The target is a bacterial DUF86 domain-containing protein.

Target sequence: MQRKTAKYLEDIREAAAAIREFVSGRSLADYRCDAMMRSAVERKFEIIGEAVRRIAAHDPETAARIGDQGRIISFRNVLIHGYDLIDDDEVWRVIHDHLPQLESDIGELLSGK

Starting minibinder sequence: MLTPEERRTVEHDLQESKNDVEFLEDLRRTQGAKYSEGQLISLEDMKNETREKIASYEAQLAQ

Here is the predicted structure of the unmutated complex.
Amino acid sequence: MQRKTAKYLEDIREAAAAIREFVSGRSLADYRCDAMMRSAVERKFEIIGEAVRRIAAHDPETAARIGDQGRIISFRNVLIHGYDLIDDDEVWRVIHDHLPQLESDIGELLSGK
Amino acid sequence: MLTPEERRTVEHDLQESKNDVEFLEDLRRTQGAKYSEGQLISLEDMKNETREKIASYEAQLAQ
Repeated sequence: MQRKTAKYLEDIREAAAAIREFVSGRSLADYRCDAMMRSAVERKFEIIGEAVRRIAAHDPETAARIGDQGRIISFRNVLIHGYDLIDDDEVWRVIHDHLPQLESDIGELLSGK
Repeated sequence: MLTPEERRTVEHDLQESKNDVEFLEDLRRTQGAKYSEGQLISLEDMKNETREKIASYEAQLAQ
């Protein structure tokens, strides 16, 4: 695995772990009411999307092993450029429905599998 | 005009922009009924800006 790819995979893992920590023990109602937490989570998703984008640009074979890489990147692009288009409930759904698969993919890549 | 490296970059950015339009169209289908007039403006502006990027990238690759 290229040194640069490993750096970006680690960044994704750390950002995903941060999201889990931020929302640990919290409900959707808590998430809706805490603007600081929402901003922190969104920032971590922006980091994740940029790291995936960089892997896709220089190591497309590794990027192909990240499920839904294109949608991960587009989610980041909309968070930045279409800032009012993704509501809090949608981000919450992404945390719970999609983040686990991303973490699994990143873990396999970092383990050399 | 484009070096091989520059061509690869433009091809990658083109595919990303196409994915973005598809993502925005999915948002319209799934969330559009809830969108305010302001959100519909934002959606169309982002779609239009992204389509302009696509046209520009396609023109670069056609040379």

All structures and changes in binding described here are computed by a model that evaluates predicted interfaces, and none is measured.

## Variant 1: L24N

Leu24, on the binder's first helix, grazes the target's Val78 and Leu85. What happens when L24N puts a polar amide there?

The variant ranks far worse than its parent, the starting design. Asn24 only brushes Val78. Binder Ser42 loses its hydrogen bond to target Asp84, although binder Leu27 and Gln39 settle against Val78 and Leu85, respectively. An amide probably suits these nonpolar surroundings poorly, and the edit is dropped.

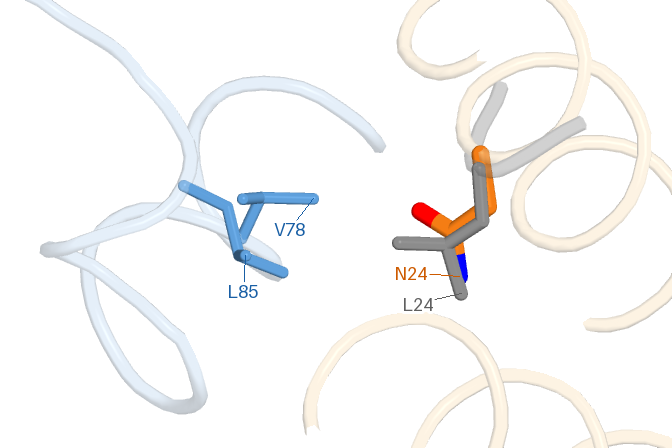
L24N beside target Val78 and Leu85, with the old side chain in gray, the new one in orange and target residues in blue. Dashes in these pictures mark polar contacts in a single prediction; the discussion ignores those that don't recur across predictions.

## Variant 2: Y35W

Tyr35, in the binder's loop, rests against target Leu85 and hydrogen-bonds to its backbone. How does the larger ring of Y35W fare?

It ranks about level with the parent, which stays. Trp35 lies against Leu85 without the hydrogen bond, while binder Gln39 gains packing with target Asp84. The larger ring and added contact may offset the missing bond.

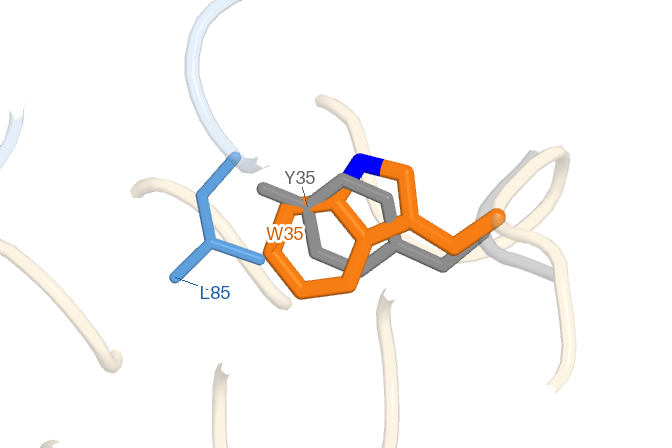
Y35W shown with target Leu85.

## Variant 3: T30R

Thr30, on the binder's first helix, has no lasting contact with the target. What does T30R do by supplying a long, positive side chain?

The edit is computed to be favorable, and this variant becomes the parent. Arg30 forms a salt bridge with target Glu90, and binder Arg8 gains a hydrogen bond to the backbone of target Ala57. Arg30 also comes near the target's positive Arg71 and Arg93, but the new attractions apparently outweigh that repulsion.

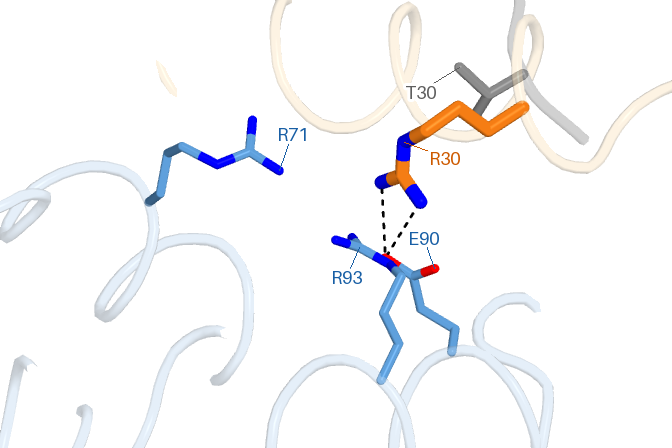
T30R with target Arg71, Glu90 and Arg93.

## Variant 4: Y35F

Binder Tyr35 both leans on target Leu85 and bonds to its backbone. What follows when Y35F removes just the hydroxyl?

The design ranks worse and is set aside. Phe35 cannot make the hydrogen bond and only skims Leu85, and the bond from binder Arg8 to target Ala57 also goes. The hydroxyl probably holds the ring in place, a loss that tryptophan may cover with extra surface while phenylalanine cannot.

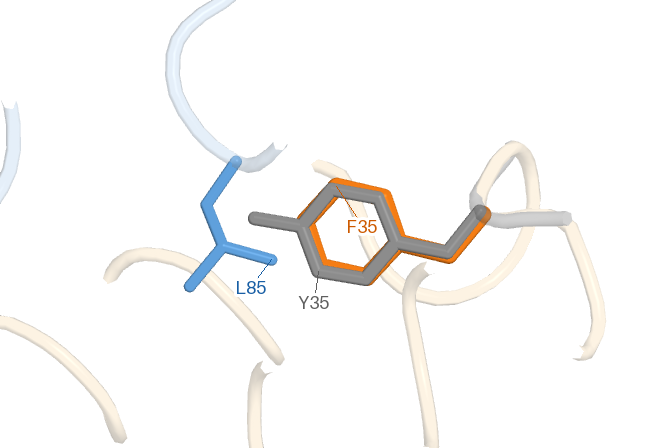
Y35F next to target Leu85.

## Variant 5: L27Y

From the binder's first helix, Leu27 makes glancing contact with target Val78, Leu85 and Ile86. How does L27Y compare with the parent?

It ranks far worse and is not kept. The model cannot place this variant reliably, so there are no contacts to explain the result. One possibility is that a rigid ring with a polar tip does not fit the nonpolar space that leucine occupies.

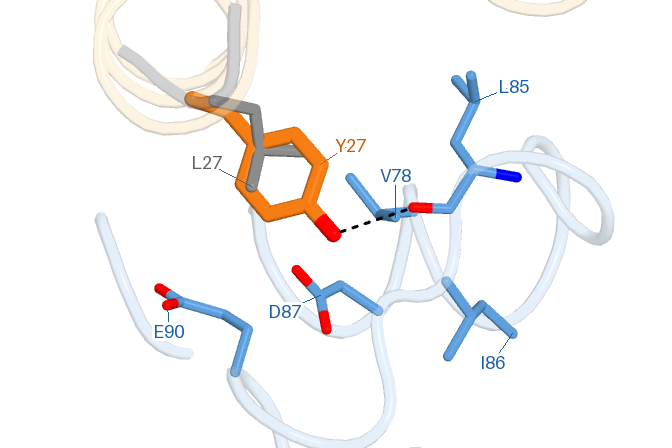
L27Y among target Val78, Leu85, Ile86, Asp87 and Glu90.

## Variant 6: N19H

Asn19, on the binder's first helix, sits just within reach of target Gly70 and Ser74. What is the effect of introducing a ring with N19H?

The change is computed to be unfavorable, so the parent stands. His19 presses against Gly70, while binder Arg8 loses its bond to target Ala57. These contacts give no clear cause, though the ring may be awkward to accommodate so near the target's helix.

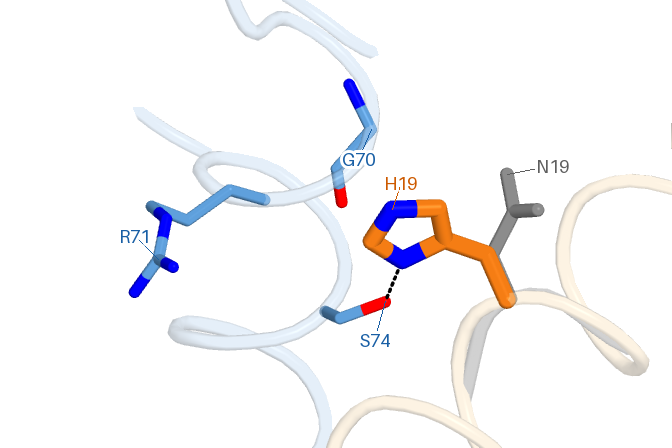
N19H with target Gly70, Arg71 and Ser74.

## Variant 7: D20P

Asp20, well inside the binder's first helix, nestles against target Ser74 and Asn77 and hydrogen-bonds to both. Where does D20P rank?

It ranks far worse than the parent and is discarded. No dependable arrangement of the complex emerges. Proline cannot reproduce aspartate's hydrogen bonds and lacks the backbone NH that a helix uses, so it likely disturbs both the contact and the helix that presents it.

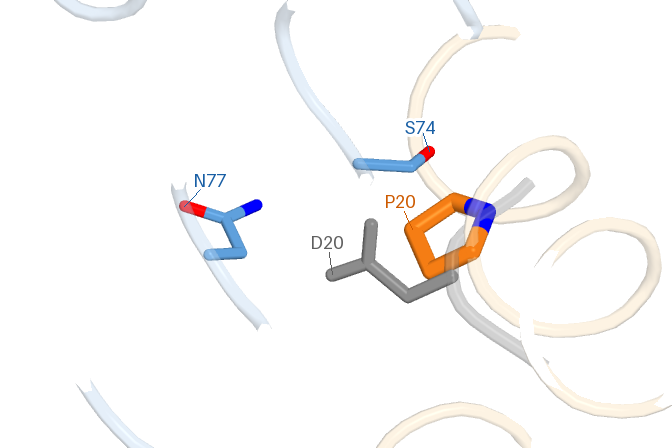
D20P opposite target Ser74 and Asn77.

## Variant 8: L24A

In the current parent, binder Leu24 sits against target Val78. What comes of L24A, which leaves the position nonpolar but small?

This variant ranks worse, and leucine stays. Ala24 has no persistent target contact. The binder's Asp13, Ser42 and Met46 lose their respective contacts with target Arg53, Asp84 and His81, although binder His12 and Phe23 pick up target Ala56 and Ile86. Such scattered changes suggest that leucine's bulk helps set how the whole binder sits.

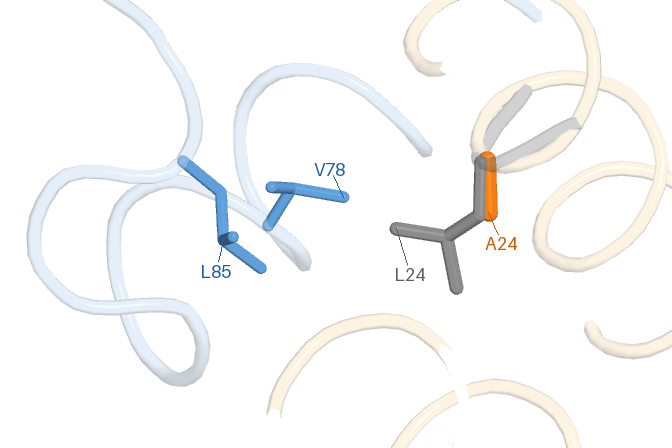
L24A near target Val78 and Leu85.

## Variant 9: M46Q

Met46, on the binder's second helix, lies across target Val78 and His81. How does M46Q, similar in length but polar, affect the ranking?

The edit is computed to be strongly unfavorable and is left behind. Gln46 keeps His81 but loses Val78, and the bond between binder Arg8 and target Ala57 disappears. Valine offers an amide no side-chain bonding partner, so methionine's nonpolar coverage is probably what matters here.

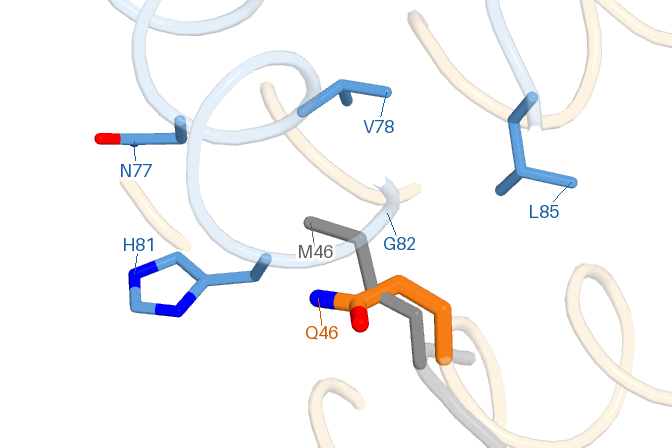
M46Q with target Asn77, Val78, His81, Gly82 and Leu85.

## Variant 10: L24M

Binder Leu24 meets target Val78 with a branched tip. What happens when L24M substitutes a flexible, unbranched chain?

The result ranks worse, leaving the parent unchanged. Met24 makes only faint contact with Val78, and binder Arg8 no longer bonds to target Ala57. Nonpolar bulk alone seems insufficient, perhaps because methionine fills the space less snugly.

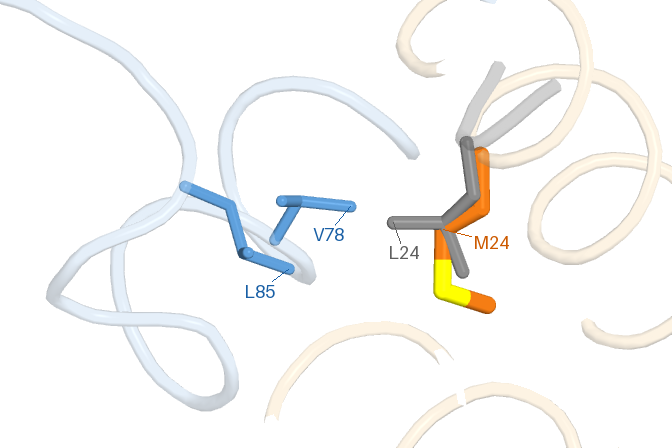
L24M beside target Val78 and Leu85.

## Variant 11: L24I

L24I replaces binder Leu24, still resting on target Val78, with an isomer that branches nearer the backbone. Does the ranking move?

It does: the variant ranks worse and is dropped. Ile24 just grazes Val78, and the bond from binder Arg8 to target Ala57 is again absent. Taken together, the replacements suggest that this position favors leucine's particular shape, with polar asparagine costing more than the nonpolar alternatives.

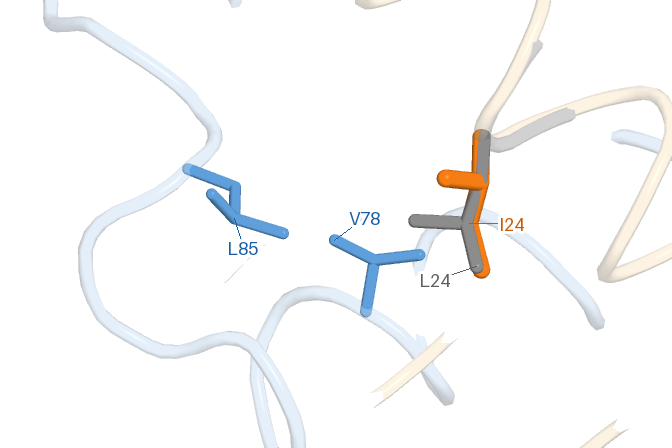
L24I shown with target Val78 and Leu85.

## Variant 12: F23H

Phe23, on the binder's first helix, fits against target Arg71, Ser74, Phe75 and Val78. How does the design fare with the different aromatic ring of F23H?

It ranks far worse, so phenylalanine is retained. The variant's placement is too uncertain for contacts to be read. Histidine is smaller and more polar, and likely a poor match for the nonpolar surface offered by Phe75, Val78 and the hydrocarbon stem of Arg71.

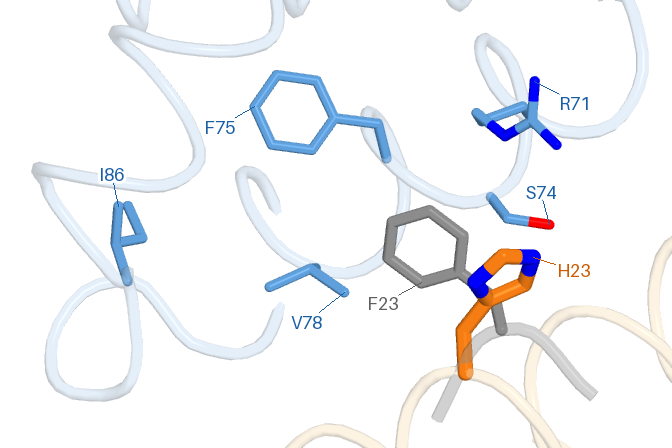
F23H among target Arg71, Ser74, Phe75, Val78 and Ile86.

## Variant 13: S42R

Ser42, on the binder's second helix, hydrogen-bonds to Asp84 in a target loop. What does the much longer side chain of S42R bring?

The ranking is essentially unchanged, and the edit is not adopted. Arg42 gives up Asp84, bonds to the backbone of target His81 and lies along target Tyr83 and Leu85. Binder His12, Phe23 and Gln39 gain packing, while binder Arg8 loses its bond to target Ala57. Gains and losses appear to cancel, which also cautions against blaming earlier declines on the Arg8 bond alone.

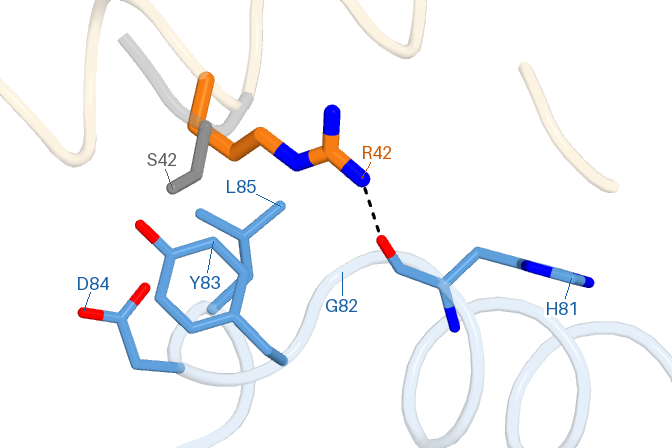
S42R with target His81, Gly82, Tyr83, Asp84 and Leu85.

## Variant 14: H12F

His12, on the binder's first helix, contacts target Ala57 in the parent. What results when H12F makes the ring nonpolar?

The variant ranks better and becomes the parent, now carrying T30R+H12F. Phe12 keeps Ala57 and spreads onto target Ala56 and Arg53. The alanine methyl groups and arginine's hydrocarbon stem plausibly form a nonpolar shelf that phenylalanine covers better than histidine does.

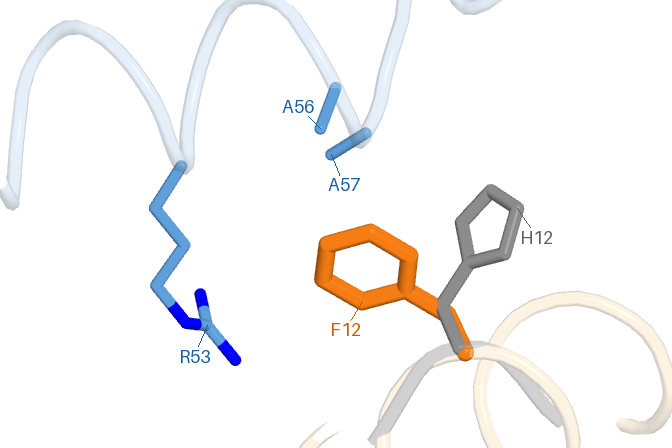
H12F opposite target Arg53, Ala56 and Ala57.

## Variant 15: E5A

Glu5, near the start of the binder's first helix, makes no sustained target contact. Does removing its charge with E5A matter?

The edit is computed to be about neutral, and the parent stays. Ala5 does not engage the target either. Both residues are comfortable in helices, so a swap away from the interface probably disturbs little.

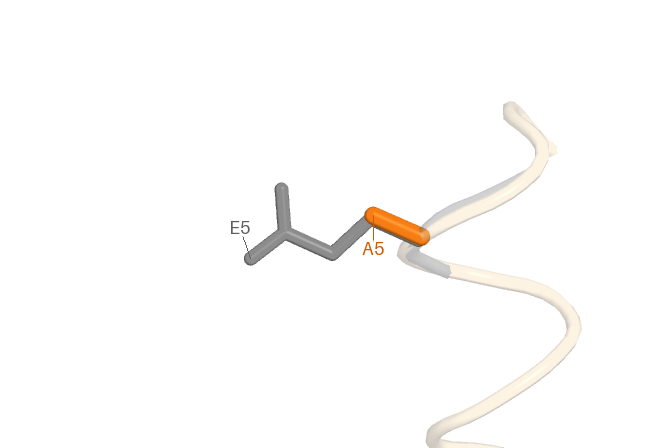
E5A, with no target residue near enough to be drawn.

## Variant 16: Q31R

In the parent, Gln31, late in the binder's first helix, hydrogen-bonds to the backbone of target Leu85. How does adding a positive charge through Q31R turn out?

The two designs rank about the same, so glutamine remains. Arg31 exchanges the backbone bond for a salt bridge with target Asp87 and contact with target Glu90. Binder Leu27 also shifts from target Leu85 to Ile86. This looks like an even trade, in which the salt bridge replaces an interaction of similar worth.

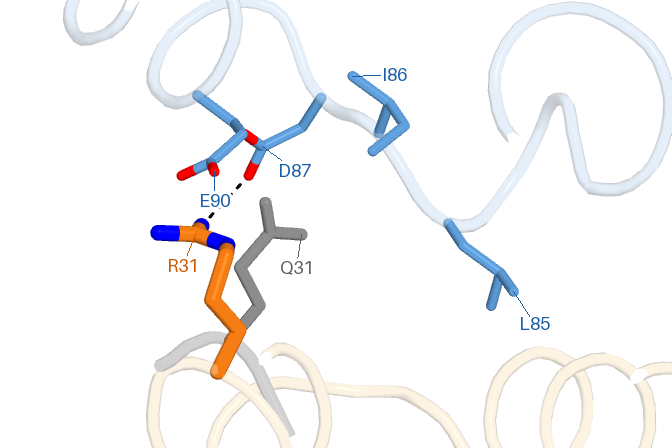
Q31R with target Leu85, Ile86, Asp87 and Glu90.

## Variant 17: L43I

Leu43, on the binder's second helix, leans against target Leu85. What does moving its branch point with L43I do?

It makes no clear difference to the ranking and is not carried forward. Ile43 maintains the contact with Leu85. This site seems less sensitive to shape than binder position 24, where the same exchange is unfavorable.

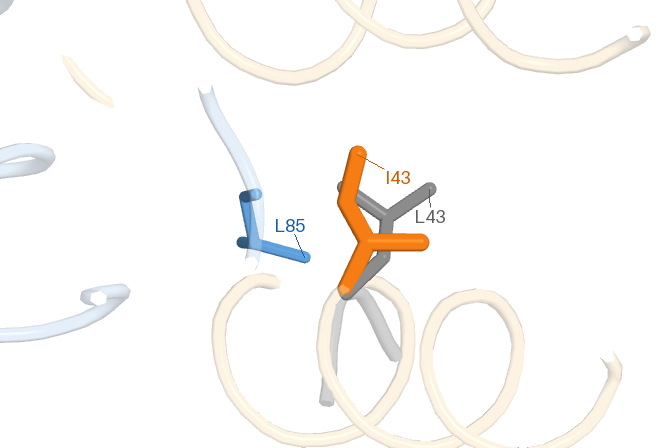
L43I next to target Leu85.

## Variant 18: E16F

Glu16, on the binder's first helix, lies against target Arg53 and Ile73, forms a salt bridge with that arginine and hydrogen-bonds to target Asn77. What follows when E16F puts an aromatic ring in its place?

The variant ranks far worse than the parent and is rejected. Phe16 retains only Ile73, and binder Asp13 loses its own salt bridge to Arg53. Nonpolar contact apparently cannot replace a carboxylate that links Arg53 with Asn77 and may also position the arginine for Asp13.

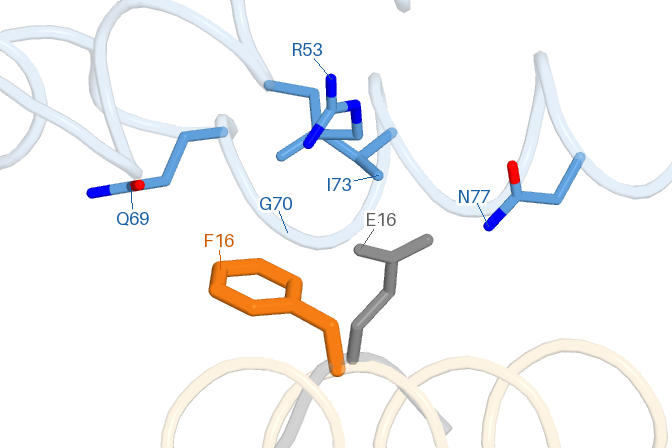
E16F among target Arg53, Gln69, Gly70, Ile73 and Asn77.

## The final design

The best design overall is T30R+H12F, which ranks far better than the start and has a confidently predicted interface.

Final sequence: MLTPEERRTVEFDLQESKNDVEFLEDLRRRQGAKYSEGQLISLEDMKNETREKIASYEAQLAQ

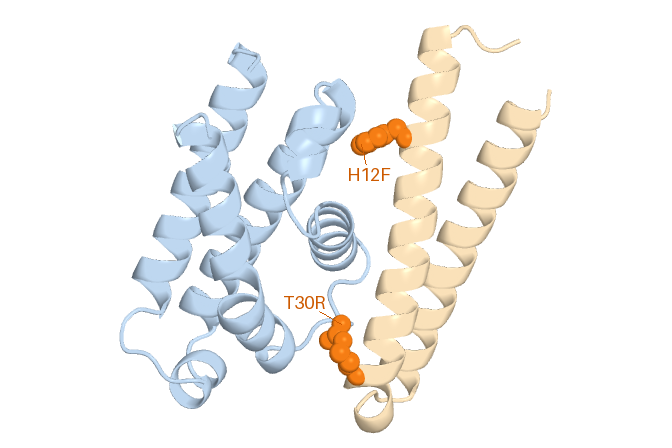
The whole final complex, with the target in pale blue, the binder in pale orange and the side chains changed by T30R+H12F as orange spheres.

## What this target wants from a binder

The predictions favor a nonpolar center over target Phe75, Val78 and Leu85. The binder serves it with phenylalanine at 23, leucines at 24 and 27, and methionine at 46, while position 43 accepts leucine or isoleucine. Even lightly touching residues in this region can be sensitive to replacement.

Beside that center, the predictions favor keeping the binder's acidic residues: Asp13 and Glu16 paired with target Arg53, Glu16 and Asp20 bonded to target Asn77, Asp20 also bonded to target Ser74, and Asp26 paired with target Arg71. The case for Asp13 and Asp26 rests on modelled contacts alone.

Toward the edges, predicted binding improves with phenylalanine at binder position 12, covering target Arg53, Ala56 and Ala57, and with arginine at binder position 30, reaching target Glu90. Against target Leu85, binder position 35 does better with tyrosine or tryptophan than with phenylalanine. Binder positions 5, 31 and 42 tolerate the replacements tried, without gain.

The predictions argue against making the binder's nonpolar center more polar, reshaping Leu24, putting tyrosine at 27 or histidine at 19, placing proline at 20, or trading the charged and polar interactions of Glu16 for a nonpolar ring.